The target is the bacterial toxin YoeB: MKRFLFSLKFVRKLRDIKHKNKDLGESIRKQLKLFKANPKHQSLRLHKLRGNLKDVWSISVNKSFRLLYTENAGSYYFFDLGFHSEIYER

The starting nanobody, numbered sequentially along the chain like the target: QVQLVESGGGLVQAEGSLRLSCLVSGDTIEDYLMGWYRQAPGKQREFVARIFNPSNTDYADSVRGRFTISKDNSKKTLYLQMGSLQPEDTAVYYCRLLDINGYWGQGTQVTVSS

All structures and changes in binding here come from a model that scores predicted interfaces, not from measurement.

## Variant 1

In the binder's CDR2, F52->I ranks worse than the starting design, which serves as the template. The F52 ring rests against target S7 and Y77, and with isoleucine the model cannot place the binder reliably. A shorter side chain that branches near the backbone may fit this surface poorly.

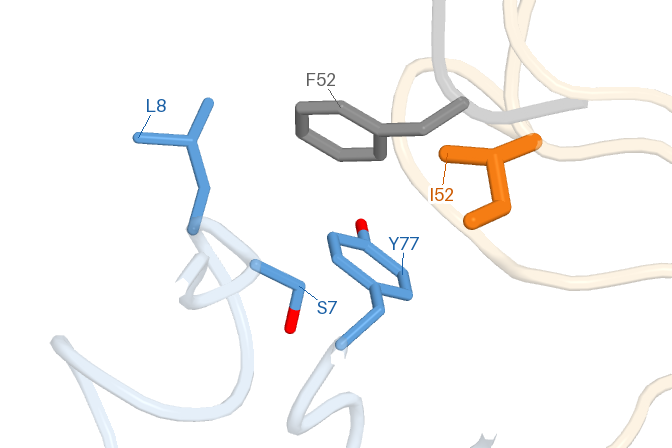
F52->I near target S7, L8 and Y77, with the old side chain gray, the new one orange and target residues blue. In every panel, a dashed line is a polar contact in that particular model; some don't hold up in repeat predictions, and the text doesn't count them.

## Variant 2

With S55->G in CDR2 and I100->E and N101->D in CDR3, the modelled interaction gets much weaker. Binder S55 and N101 have no consistent contacts, whereas I100 lies against target D80, G82 and I87 and hydrogen-bonds to D80 through its backbone. The variant's pose is uncertain. New negative charges near D80 could be repelled, though no edit is isolated.

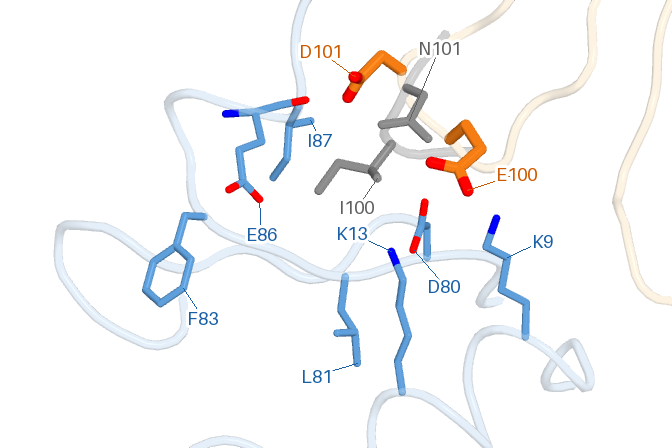
I100->E and N101->D laid onto the template's pose, near target D80, E86 and I87.

## Variant 3

The combination of D31->Q in CDR1 with R96->L and D99->E in CDR3 ranks about level with the template, which stays. Binder Q31 gives up the salt bridge to target R12, and L96 only grazes L53. E99 trades a salt bridge with target K9, and an awkward closeness to D80, for contacts with S7, Y77 and F79, including a hydrogen bond to Y77.

The pose shifts: binder N56 gains hydrogen bonds to target N72 and S75, while I100 loses its backbone bond to D80. Gains and losses seem to cancel.

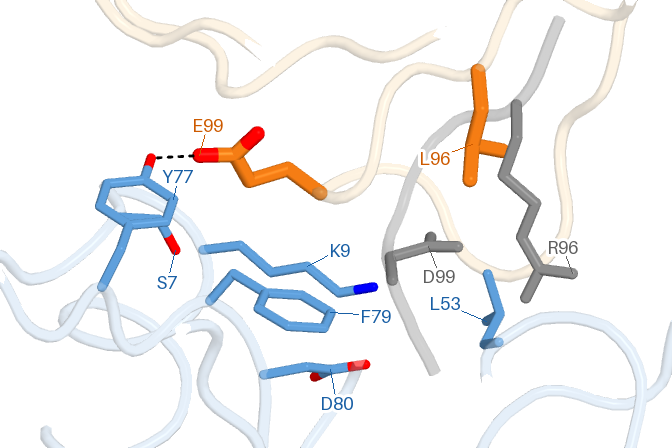
D99->E and R96->L among target K9, L53, Y77, F79 and D80.

## Variant 4

N56->L, in CDR2, is inferior by the score. The template's asparagine both touches target Y77 and hydrogen-bonds to it. Leucine is similar in size but has no polar group to make that bond, which may be why no dependable pose emerges.

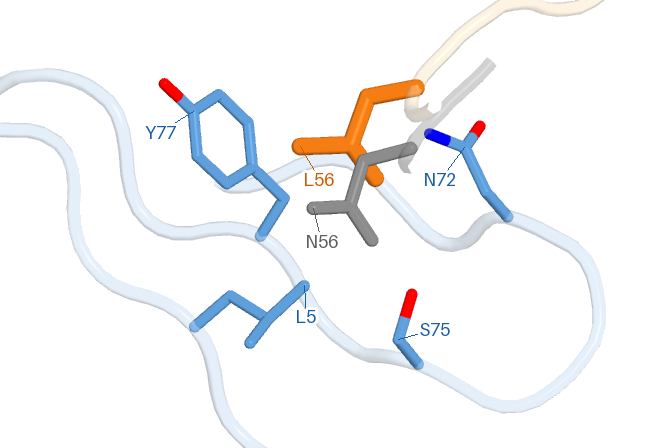
N56->L beside target L5, N72, S75 and Y77.

## Variant 5

Together, F52->L and I100->L underperform in silico. Both binder positions stay hydrophobic but change shape, one facing target S7 and Y77, the other D80, G82 and I87. The predicted complex is too uncertain to show which replacement is responsible, or whether both are.

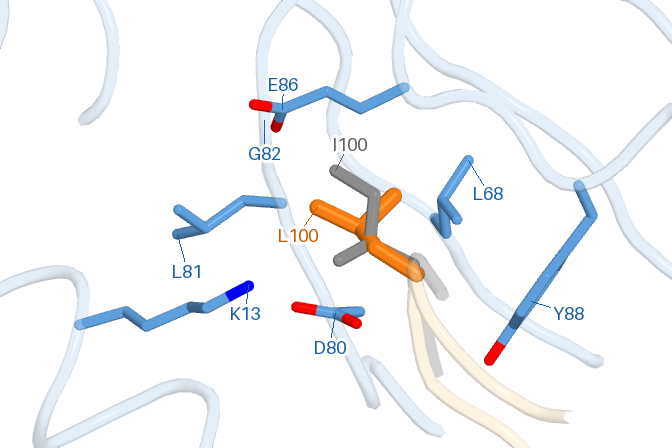
I100->L near target L68, D80, G82 and E86.

## Variant 6

R50->Y, in CDR2, ranks far worse. Binder R50 forms a salt bridge with target D55, lies along T70, and hydrogen-bonds to T70 and the backbone of E71. Tyrosine is rigid and uncharged, so it probably cannot follow the same path, and the model finds no convincing placement.

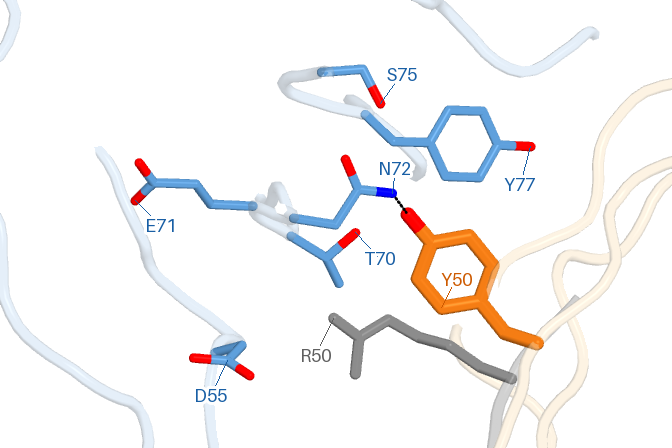
R50->Y facing target D55, T70, E71 and Y77.

## Variant 7

The modelled interaction weakens with F52->V. Valine branches early, like isoleucine, and is smaller still. It probably cannot replace the ring's contact with target S7 and Y77 in this template, and the pose is again unresolved.

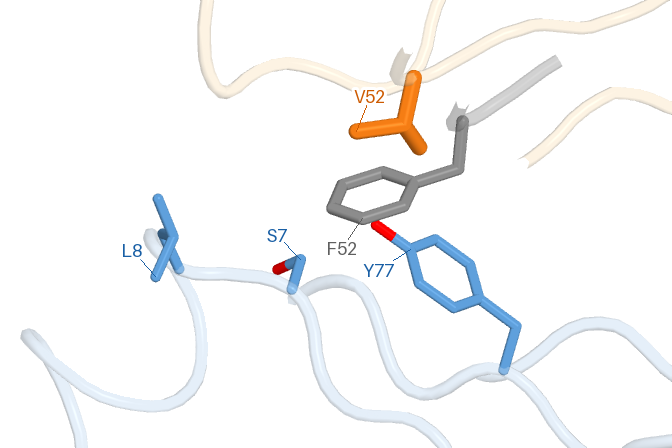
F52->V near target S7, L8 and Y77.

## Variant 8

A variant carrying L33->I in CDR1, R50->H and I100->P is far inferior by the score. In the template, binder L33 meets target F79, R50 reaches D55 and T70, and the I100 backbone bonds to D80. Histidine lacks arginine's reach, and proline restricts the backbone and has no amide hydrogen to donate. With no reliable pose, the loss cannot be assigned to any one edit.

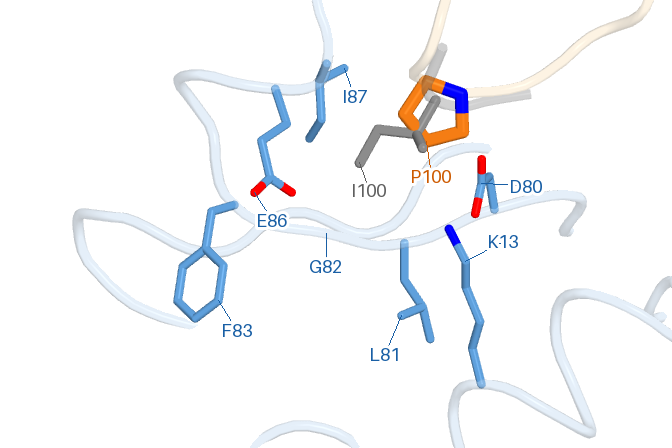
I100->P laid onto the template's pose, near target D80, G82 and I87.

## Variant 9

F52->K, N56->Q and R96->A together make the modelled interaction much weaker. The edits put a charge where the binder's ring meets target S7 and Y77, lengthen the amide that bonds to Y77, and remove the side chain touching L53. Any of these could contribute, and the binding geometry is left uncertain.

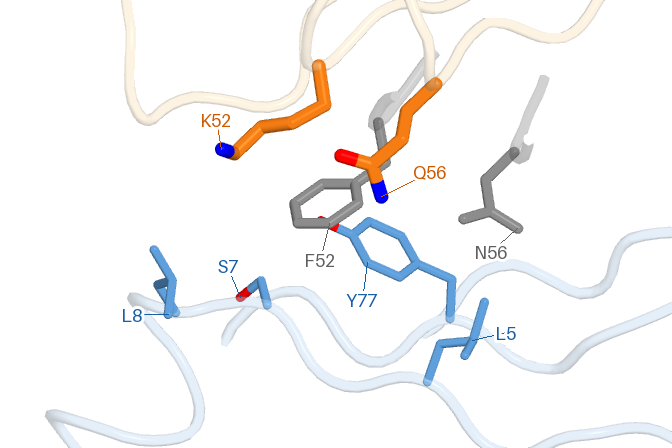
F52->K and N56->Q beside target L5, S7 and Y77.

## Variant 10

With D31->E in CDR1 and L98->F and G102->I in CDR3, the design outperforms the template in silico and replaces it. Binder F98 keeps the contact with target F79 and extends to T70, as a broad ring can. E31 still touches target L8 but lacks the salt bridge to R12, and I102 brushes Y88 where glycine had no regular partner.

Elsewhere, binder L33 gains target Y77, and both F52 and N56 gain L5. Fuller coverage of the target's hydrophobic strand residues is a plausible explanation, but the credit belongs to the edits as a set.

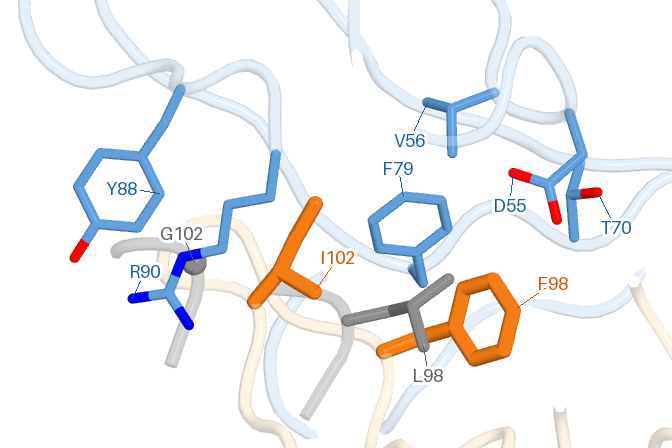
L98->F and G102->I with target V56, T70, F79 and Y88.

## Variant 11

I100->L ranks better and is carried forward. In the template, binder I100 touches target L68, D80, G82, E86 and I87. Leucine exchanges I87 for L81, keeps the backbone hydrogen bond to D80, and adds a main-chain bond with Y88. Moving the branch point outward may let CDR3 settle more closely. The same edit was part of the lower-ranking variant 5, so its value appears to depend on the rest of the binder.

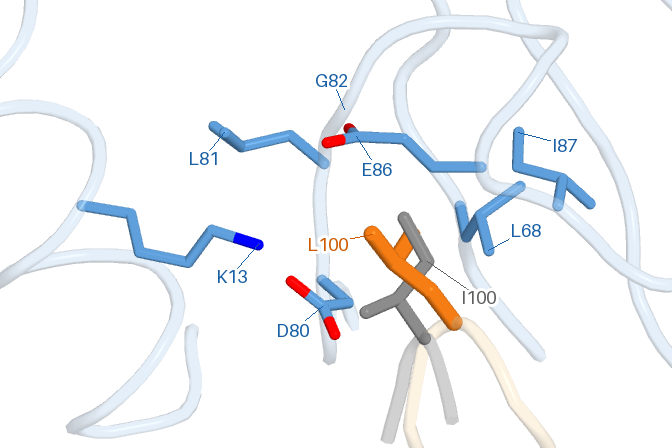
I100->L among target L68, D80, L81, G82, E86 and I87.

## Variant 12

Next door in CDR3, N101->Y underperforms by a wide margin in silico. Binder N101 sits against target Y88, whereas tyrosine contacts R90 instead. The main-chain bond between binder L100 and Y88 disappears, as does the contact of binder E31 with target K9. The bulky ring seems to disturb how the loop is seated.

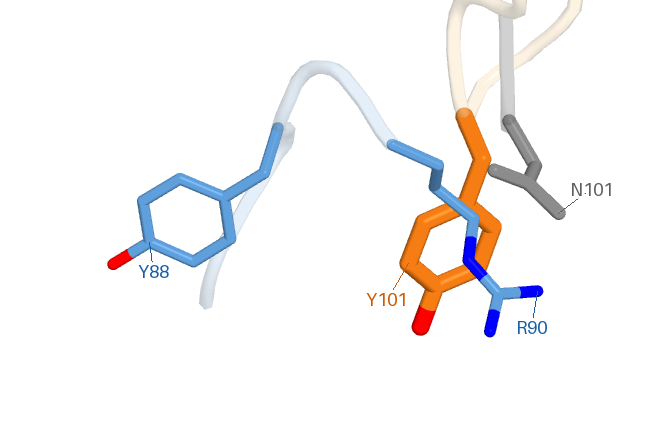
N101->Y beside target Y88 and R90.

## Variant 13

The CDR2 pair F52->L and N53->D is superior by the score and becomes the template. Binder F52 touches target L5, S7 and Y77, while L52 sits against F6 and S7. Binder position 53 has no lasting contact before or after. Meanwhile, binder E31 gains a main-chain hydrogen bond with target K9. The smaller leucine may let CDR1 approach more closely, though this comparison does not separate the two edits.

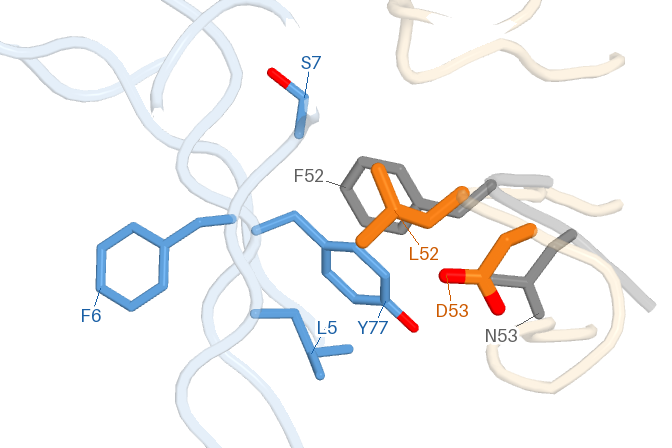
F52->L and N53->D near target L5, F6, S7 and Y77.

## Variant 14

R50->K and D58->R in CDR2, combined with F98->Y, rank far worse. Binder R50 now lies against target T70 and Y77, D58 hydrogen-bonds to N72, and F98 covers T70 and F79. The edits remove arginine's flat guanidinium group, reverse the charge beside N72 and add a hydroxyl at a largely nonpolar contact. No trustworthy pose is available to distinguish their effects.

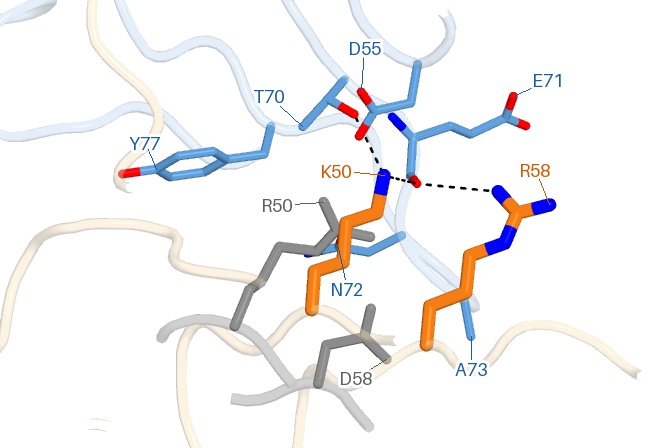
R50->K and D58->R near target D55, T70, N72 and Y77.

## Variant 15

The reversion L52->F, with binder D53 retained, makes the modelled interaction much weaker. The ring keeps target F6 and S7 and regains L5 and Y77, and binder F98 picks up V56. However, the main-chain bond from binder E31 to target K9 is lost. This isolates leucine as the preferred residue in this template, and suggests that the backbone pairing matters more than the ring's extra contacts.

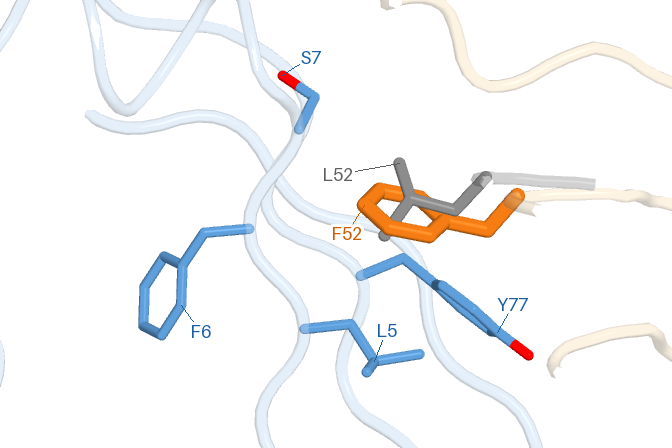
L52->F against target L5, F6, S7 and Y77.

## Variant 16

By the score, R50->Q is far inferior, and the model cannot settle on a pose. Glutamine is shorter and neutral, and probably cannot span target T70 and Y77 as arginine does. This template shows no salt bridge from binder R50 to target D55, so arginine's value seems to extend to its length and shape.

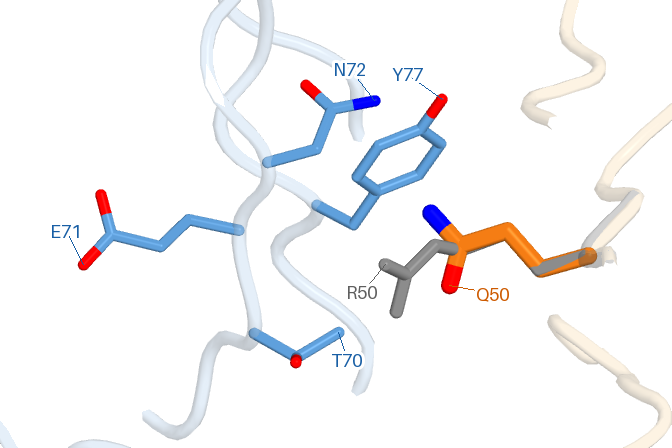
R50->Q laid onto the template's pose, near target T70, E71, N72 and Y77.

## Variant 17

Y32->H in CDR1 and N56->Y in CDR2 together rank much worse. Binder Y32 touches and hydrogen-bonds to target K9, whereas histidine has no stable partner. Y56 keeps target L5 and spreads onto N72, S75 and Y77, but gives up asparagine's hydrogen bond to R3.

Binder Y37 and R50 gain target D55, and Q44 bonds to K54, while E31 loses K9 and L33 loses F79. The new contacts apparently do not make up for the loosened CDR1, although neither edit is tested alone.

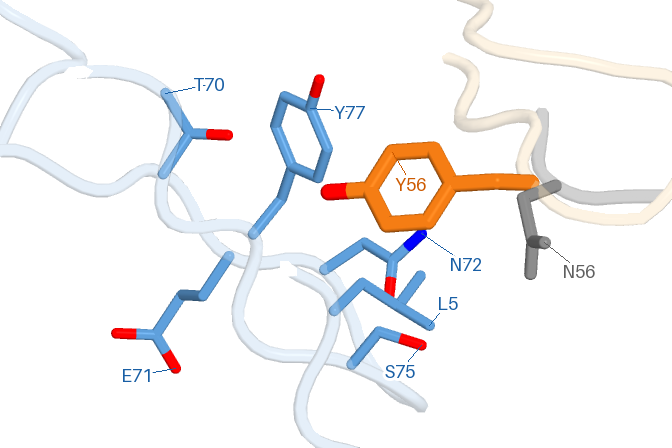
N56->Y, with the template laid onto the new pose, near target L5, N72, S75 and Y77.

## The final template

Variant 13 is the best design overall, carrying D31->E, F52->L, N53->D, L98->F, I100->L and G102->I. It ranks far better than the start, and its interface is predicted with confidence.

Its sequence: QVQLVESGGGLVQAEGSLRLSCLVSGDTIEEYLMGWYRQAPGKQREFVARILDPSNTDYADSVRGRFTISKDNSKKTLYLQMGSLQPEDTAVYYCRLFDLNIYWGQGTQVTVSS

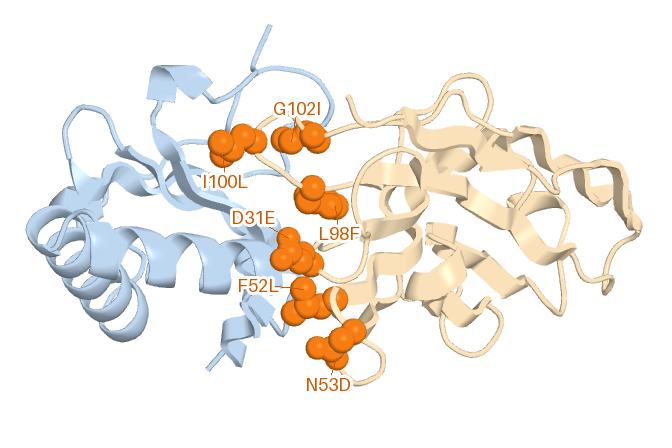
The whole final complex, with YoeB pale blue, the nanobody pale orange and side chains that differ from the start as orange spheres.

## What YoeB wants from a binder

The predictions favor hydrophobic coverage of the target's strands, flanked by backbone hydrogen bonds. At the center, binder L33 and an aromatic F98 cover target F79 and reach Y77 and T70, respectively. R50 also spans T70 and Y77, and every variant replacing it ranks far worse.

On one side, binder E31 pairs its backbone with target L8 and K9 and, in the final model, forms a salt bridge with R12, while Y32 bonds to K9. With these edits in place, leucine is favored at binder position 52. Small polar side chains suit binder positions 56 and 58, facing target R3 and N72.

On the other side, binder L100 fits among target L68, L81 and G82, with backbone bonds to D80 and Y88. Framework residues Y37, R45 and W104 surround target L53, and binder R96 pairs with D55.

The predictions argue against early-branching residues at binder position 52, a hydrophobic swap at 56 and a bulky ring at 101. Combinations that put an acid or proline at 100 also fare poorly. Extra side-chain contacts are not favored when they cost backbone pairing, and an edit that ranks poorly in one combination can be worth retrying in another.